How does one small protein cover a surface that is greasy in one place, acidic in another and basic in a third? That was the problem posed by a bacterial TerB family tellurite resistance protein, whose site combined hydrophobic helices, aspartate-rich loops and a cluster of arginines.

The target sequence was: MDEFTRRKLCRLIAGVVVVDDDLDPAEDAFINNLLKKFELGSEERDALFPIMDGDEAARELMTFPEAVRGEAFGILVEAAAADKKYATEERVFLERVAEVIGVPKAELDKMMEKALAG

The starting design, a 72-residue minibinder with three helices, was: NSGETKEEMKELLELAKFLKKSKRELKKAKKEGKPEEMKEIVEEAMKVVKKNPVAEFLIEWFSILFAALALN

Folding the sequences together gives this model.
């Protein structure tokens, strides 16, 4: 896997790990302040930052070789399900990504059901 | 090649699942007021991230995330 694809996948994984709304206000403020700093400060920091927006995540997944795009999306689904909960924010994120990359909602629902049962 | 990519994807899959679980456990320990358990969870998560060559790009981010979760 080339380095650009690996970096983007890492940012997508980081995004899905943090997208749920279990963060309290202090944690959320800390992360939002760092997000703001990265946008103002460093190109390298921006390259490492989580992708928490579904439209952005979908655009980045569309840059992946088609051969790995489906597997990369599957990793995001498995990551979201790993704690055996499917938070609303994860659902909104994954449903938007699936819509853009051409994964039917029924297929995503099946993938998530399987991941939650494992 | 294709074999290397599959191995990298497998490593990232396991890492992603581990980090999601670790985040949940850390938040639970924080809610329950268990600072020693929080410390253990953070230390273990950082060891796993540092050992994983595909995760090198995530070290800075997960340091930030776990610091955020540990601070109130």
């Amino acid at each position: 896997m080339d380095e650009f694809t690996r970096r983007k996948l890492c940012r997508l994984i980081a995004g899905v790990v943090v997208v749920d709304d279990d963060l309290d206000p202090a944690e959320d403020a800390f992360i939002n302040n760092l997000l703001k700093k990265f946008e103002l400060g460093s190109e390298e920091r921006d390259a490492l930052f989580p992708i928490m927006d579904g439209d952005e995540a979908a655009r980045e997944l569309m840059t992946f070789p088609e051969a790995v795009r489906g597997e990369a999306f599957g990793i995001l689904v498995e990551a979201a399900a790993a704690d055996k909960k499917y938070a609303t924010e994860e659902r909104v994120f994954l449903e938007r990504v699936a819509e853009v990359i051409g994964v039917p909602k029924a297929e995503l629902d099946k993938m998530m059901e399987k991941a939650l049962a494992g | 090649n294709s074999g290397e990519t599959k191995e990298e994807m497998k490593e990232l899959l396991e890492l992603a699942k581990f980090l999601k679980k670790s985040k949940r456990e850390l938040k639970k320990a924080k809610k329950e007021g268990k600072p020693e358990e929080m410390k253990e969870i953070v230390e273990e998560a950082m060891k796993v991230v540092k050992k994983n060559p595909v995760a090198e790009f995530l070290i800075e981010w997960f340091s930030i995330l776990f610091a955020a979760l540990a601070l109130n």

Every structure and effect on binding here was computed, a presumably reasonable guess rather than a measurement.

The binder's first helix ran from the target's M1, past I13 and I75, to the acidic loops around D20 and D83. Its third helix lay against the target's C10, A14, V18 and F30. Each trial made replacements in the best design so far, the parent sequence, and only an improvement was carried forward.

The first trial was A16→L, in the first helix. Of the two designs, the parent sequence was predicted to be the better binder by far. The alanine had rested against target I13, and with leucine no reliable complex emerged, suggesting little room for extra bulk.

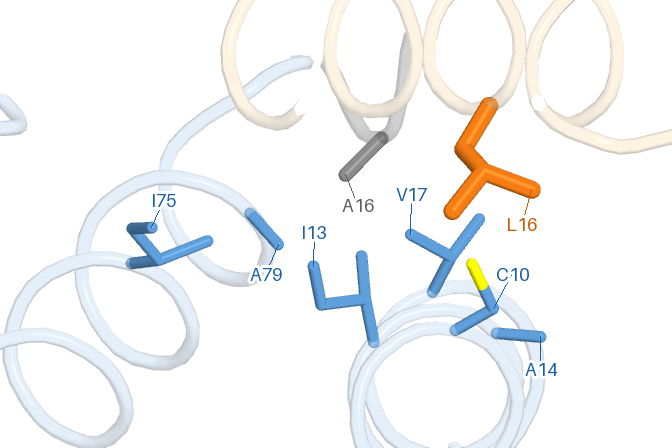
A16→L is shown near target I13, V17 and A79, with the old side chain gray, the new one orange and target residues blue. These views use one predicted model apiece and draw its polar contacts as dashes; a bond that most other predictions lack is treated as absent in the text.

Under E8→K/V54→T/L58→Y, the modelled interface became much weaker. Binder E8 had formed a salt bridge with target R6, the loop residue V54 had touched that same arginine, and L58 had met target C10. The variant could not be placed with confidence. Charge repulsion was a plausible cause, but the replacements were not separated.

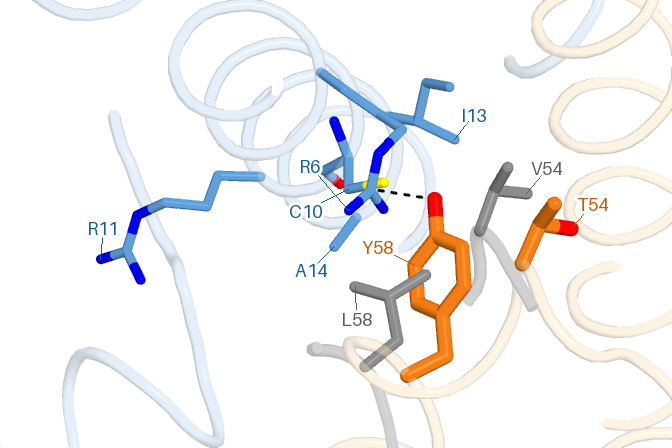
L58→Y and V54→T are shown with target R6, C10, I13 and A14.

K17→R, in the first helix, weakened predicted affinity. The lysine had lain against target E78 and A82, while arginine kept A82 and formed a salt bridge with E78. That looked favorable, so the contacts did not explain the loss.

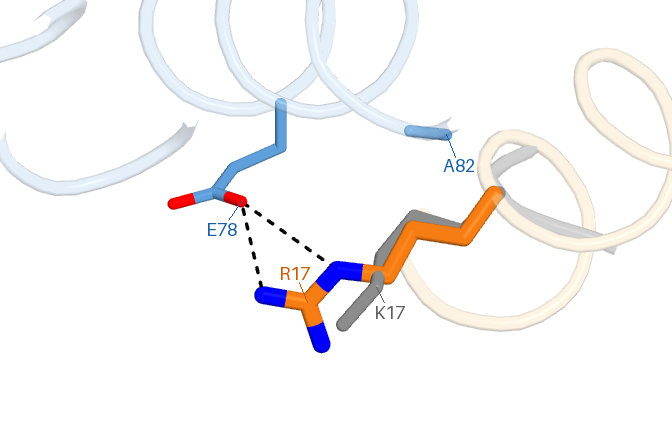
K17→R is shown beside target E78 and A82.

With K21→I/W61→F/A67→I, expected affinity went up. Binder position 21 stayed against target A82. In the third helix, F61 kept target V18 and P50 while exchanging I31 for A14 and L35, and I67 settled onto target F30, which alanine had only grazed. Better hydrophobic fit may have helped, though no single replacement could claim the credit. All three entered the parent sequence.

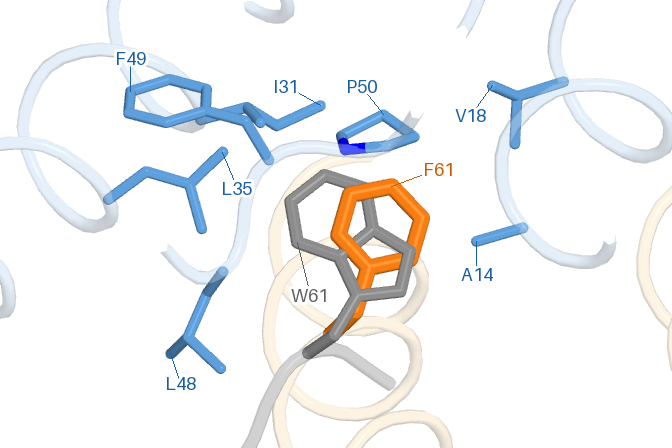
W61→F is shown among target A14, V18, I31, L35 and P50.

Between L13→F/F57→H/L58→Y and this parent sequence, the prediction strongly favored the parent. Binder position 13 still met target I75 and E78, but 57 lost target C10, R11 and L48, and 58 lost C10, I13 and A14. The whole binder shifted, perhaps because the more polar rings suited that patch poorly.

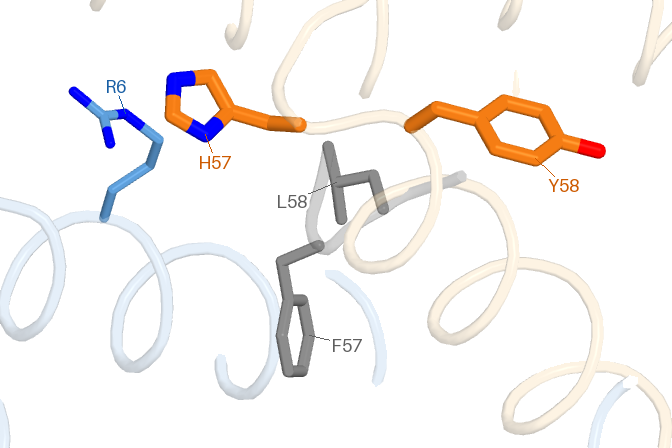
L58→Y and F57→H are shown with target R6, the old binder overlaid on the new pose.

Under M9→V/K27→A/I64→M, the computed interface weakened greatly. Binder M9 had stretched across target M1, L9, E71, A72 and I75, whereas the shorter valine reached only I75. Position 64 traded target I31, L34 and F38 for F30, and binder K27 had little contact to lose. Lost nonpolar packing seemed the likeliest explanation.

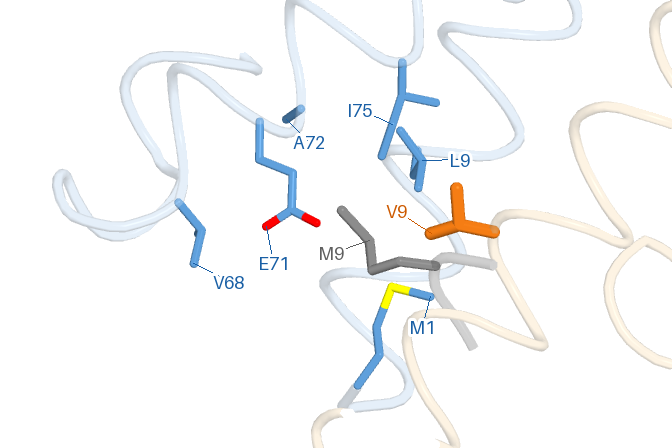
M9→V is shown among target M1, L9, E71, A72 and I75.

R24→L/F57→Y/F61→Y reduced predicted affinity. Leucine at 24 could not keep the salt bridge to target D83. Binder Y57 gained a hydrogen bond to target E3 but left R11 and L48, while Y61 only skimmed the target, giving up V18, L35 and P50. A hydroxyl is costly to bury without a partner, which may have contributed.

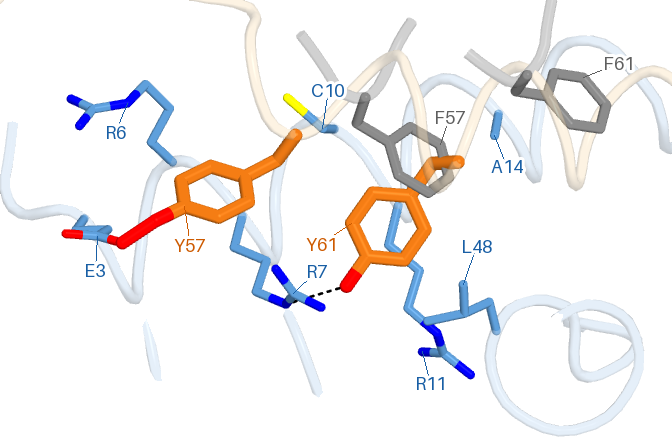
F57→Y and F61→Y are shown with target E3, R7, C10, A14 and L48.

With I21→E alone, expected affinity went sharply down. Both side chains touched target A82, so the direct contact explained little. The likely difficulty was a new negative charge near the target's D83.

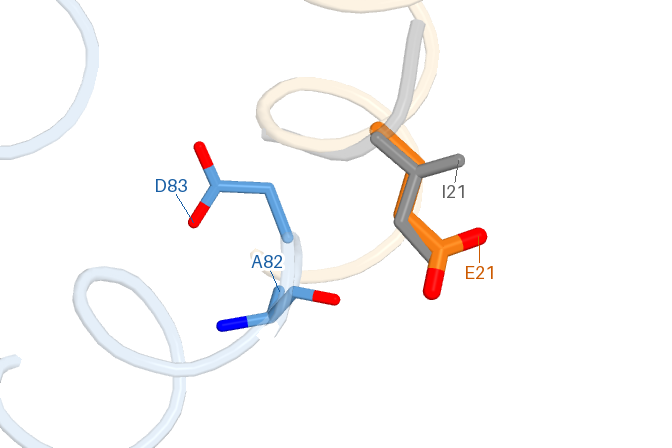
I21→E is shown beside target A82 and D83.

Of the L13→G variant and the parent sequence, neither was predicted to bind better, and the parent stayed. Glycine gave up the leucine's contact with target E78 and only brushed I75. Apparently this first-helix side chain had added little overall, despite sitting in the interface.

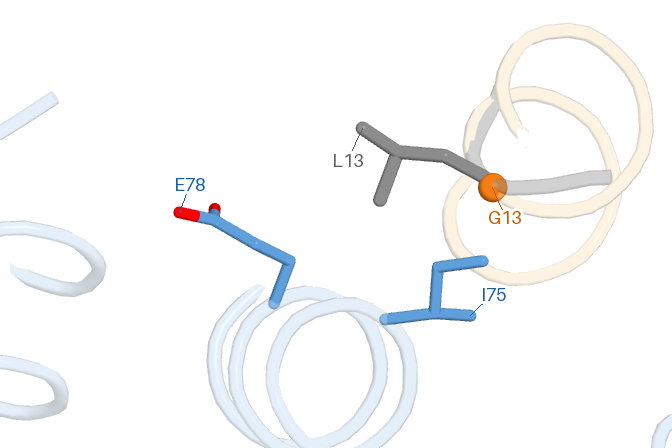
L13→G is shown beside target I75 and E78.

Under F61→H/F62→Y/I64→F, all in the third helix, the modelled interface became far weaker. Histidine left the phenylalanine's hydrophobic partners for target L48 and a hydrogen bond to the backbone of A47. Position 62 lost target A14, V17 and V18, and 64 kept target L34 but exchanged I31 and F38 for F49. The new polar bond presumably could not repay the lost packing.

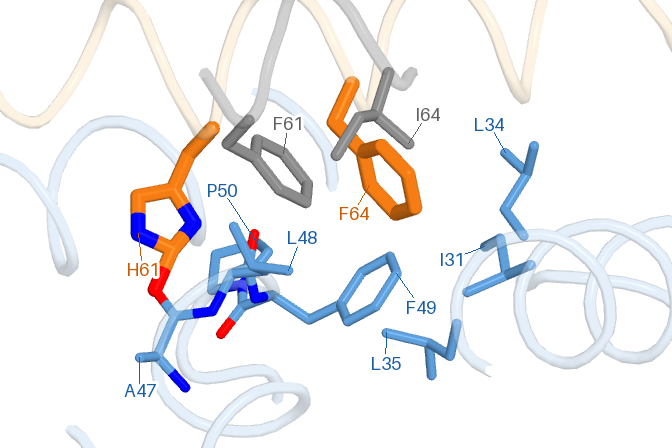
F61→H and I64→F are shown with target I31, L34, A47, L48 and F49.

M9→R/A68→F/N72→M cut predicted affinity severely. Arginine at 9, like valine earlier, retained only target I75, so length alone seemed insufficient there. Toward the binder's tail, F68 lost target I31 and reached A26 and E27, while M72 lost target E27. Either region could have been responsible.

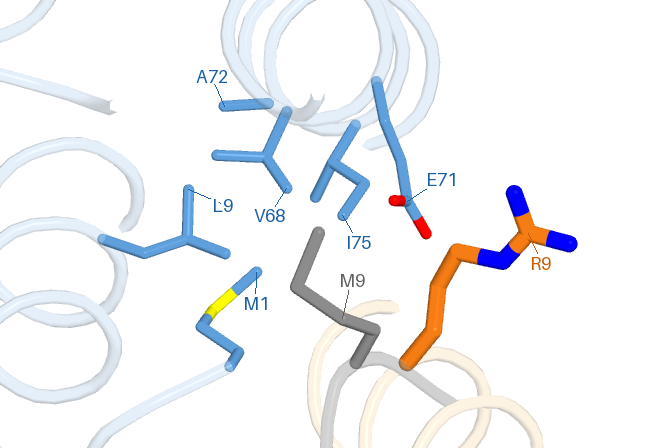
M9→R is shown among target M1, L9, E71, A72 and I75.

With L13→G/V54→A/L69→I, expected affinity rose, and this variant became the parent sequence. Glycine again hardly met target I75, loop position 54 still touched target R6, and position 69 still touched target E27. Elsewhere, binder K27 and K30 gained salt bridges to target E27 and D24, respectively. Since L13→G alone had been neutral, the gain probably involved the other replacements, though their own contacts did not reveal how.

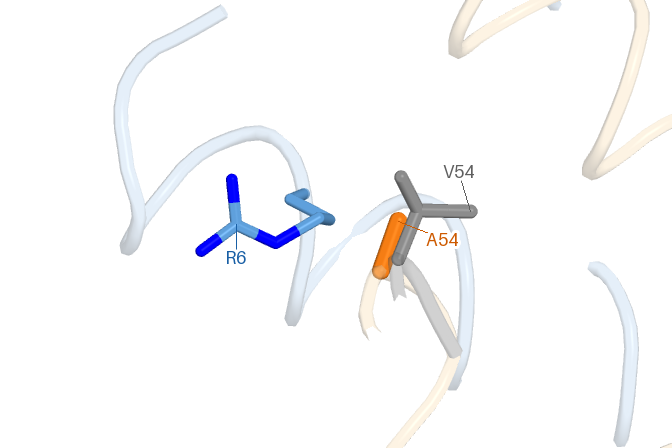
V54→A is shown beside target R6.

Set against K20→H/L65→Q/I69→Y, the parent sequence was much the better predicted binder. Its K20, in the first helix, had formed salt bridges with target D83 and E90. Histidine, shorter and mostly uncharged, offered hydrogen bonds to target E90 and the backbone of A79 instead. Binder Q65 remained marginal, and Y69 hydrogen-bonded to target D21. The lost charge pairs, including those of binder K27 and K30, may have outweighed these additions.

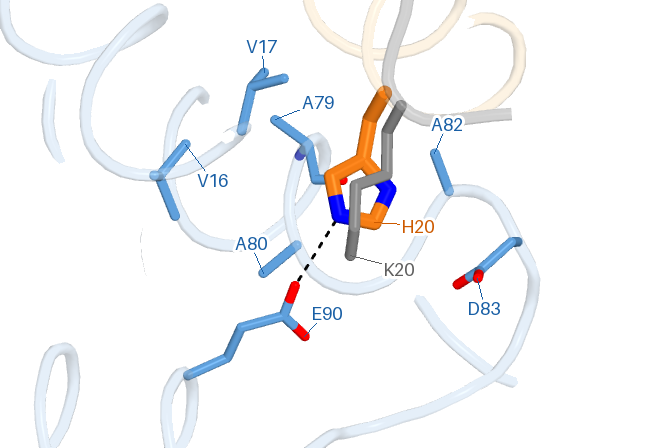
K20→H is shown among target V17, A79, A80, D83 and E90.

Under E36→K/E44→K/V48→K, the computed interface became neither stronger nor weaker, and the replacements were dropped. All lay in the binder's second helix, without lasting target contact before or after, which probably explained why so large a change in charge mattered so little.

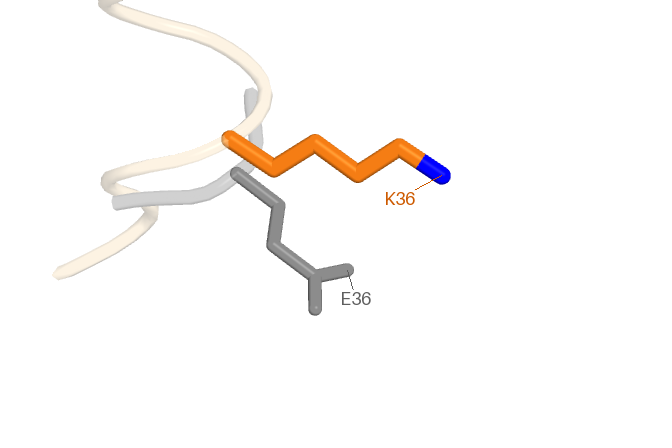
E36→K is shown with no target residue close enough to draw.

M9→L improved predicted affinity and joined the parent sequence. Leucine held target M1, V68, E71 and I75, although it let go of the target's L9 and A72. The gain therefore did not come from wider reach. Perhaps leucine, less flexible than methionine, longer than valine and uncharged unlike arginine, filled the space at lower cost.

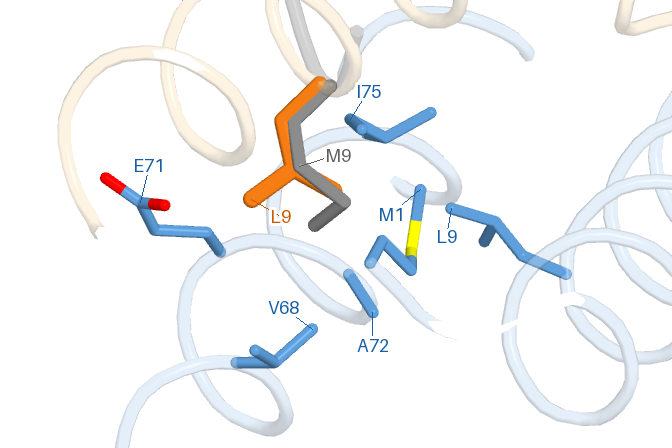
M9→L is shown among target M1, V68, E71 and I75.

With N1→S/E60→G/I67→G, expected affinity stayed flat, and the parent sequence was retained. Binder position 1 had no stable contact either way, and E60 had only grazed target L48. Glycine at 67 surrendered most of the contact with target F30, but binder N72 picked up that ring, possibly compensating.

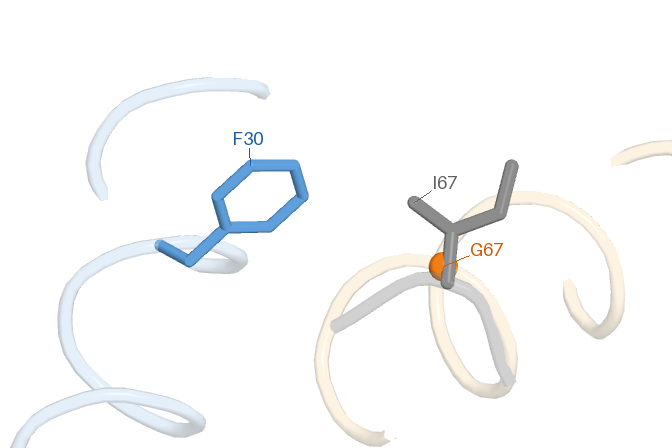
I67→G is shown beside target F30.

Between F57→E/I64→L/L71→A and the parent sequence, the better modelled binder was the parent. Glutamate at 57 made salt bridges with target R6 and R7, but abandoned the ring's contacts with R11, A14, A47, L48 and F49. Position 64 lost target I31, while 71 kept target F30. Matching the nearby charges apparently did not make up for the lost packing.

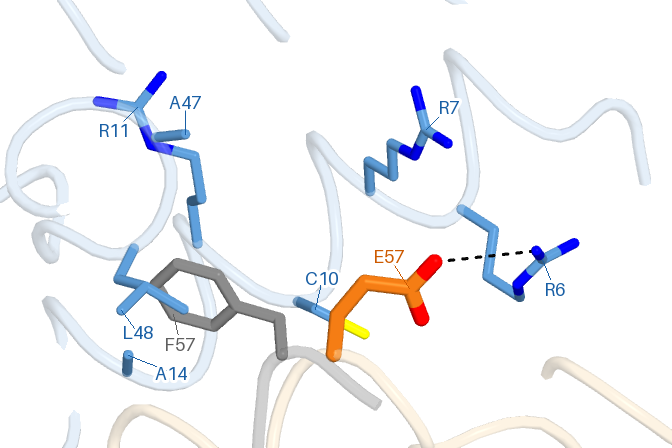
F57→E is shown with target R6, R7, C10, R11 and L48.

Under G13→V/A16→L/I21→V, the predicted interface became much weaker. These first-helix positions had faced target I75, I13 and A82, respectively, and the variant found no dependable binding arrangement. Suspicion fell on A16→L, which had done the same by itself.

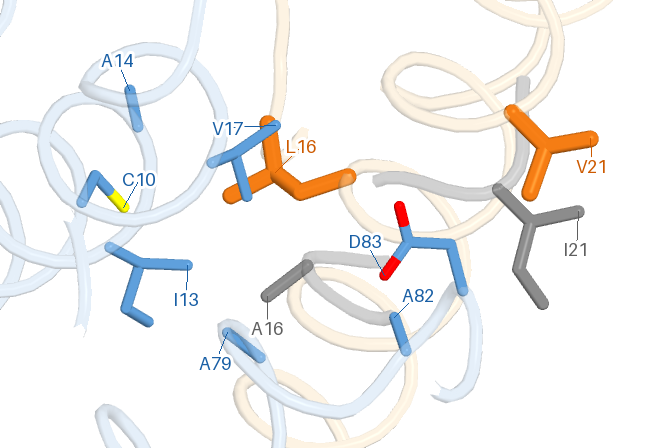
A16→L and I21→V are shown with target I13, V17, A79 and A82.

A16→L/A54→L/F62→A greatly lowered computed affinity. Here leucine at 16 did lodge against target I13, V16 and A79, but binder K20 lost its hydrogen bond to the backbone of target A80, consistent with bulk displacing the helix. Position 54 kept target R6, while alanine at 62 lost target A14 and V17, another possible cost.

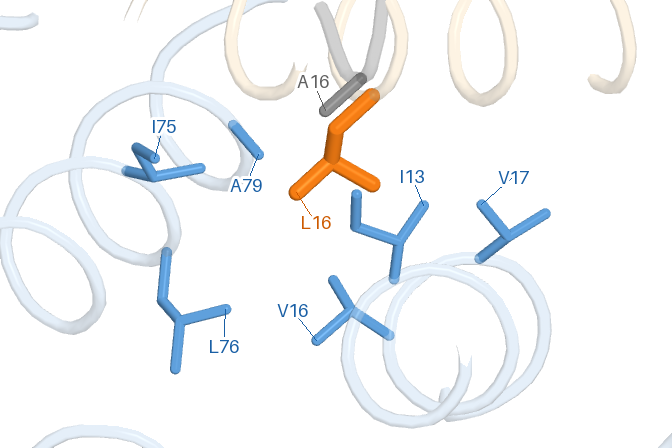
A16→L is shown among target I13, V16, V17 and A79.

The best design overall thus carried M9→L/L13→G/K21→I/V54→A/W61→F/A67→I/L69→I. It had a confidently modelled interface and was predicted to bind far better than the starting design.

Its sequence was: NSGETKEELKELGELAKFLKISKRELKKAKKEGKPEEMKEIVEEAMKVVKKNPAAEFLIEFFSILFIAIALN

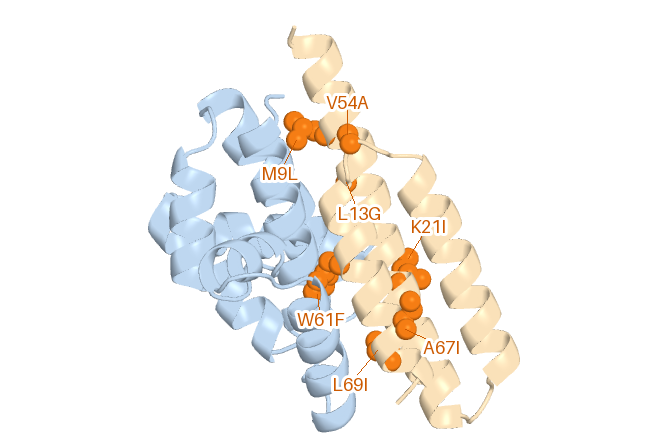
The whole final complex is shown with the target pale blue, the binder pale orange and the side chains that differ from the start as orange spheres.

So what did this target want from a binder? Along the first helix, the predictions favored leucine at 9 against target M1 and I75, a small alanine at 16 against target I13, and lysine over arginine at 17. They favored positive side chains facing the acidic loops, with binder K20 reaching target D83 and E90, supported by binder K23, R24 and K30. Along the third helix, they favored a continuous nonpolar face: phenylalanines at 57, 61 and 62 and leucine at 58 around target A14, with isoleucine at 64 against target I31 and L34. The evidence for that face and for the salt bridges came from grouped replacements and modelled contacts, so it was less certain for any one position.

Binder positions 13 and 67 and the tested sites in the second helix appeared tolerant. The predictions argued against leucine's bulk at 16, negative charge at 21, and valine or arginine at 9. They also argued against polar replacements in the third helix's aromatic cluster, even when those offered a new hydrogen bond or salt bridge.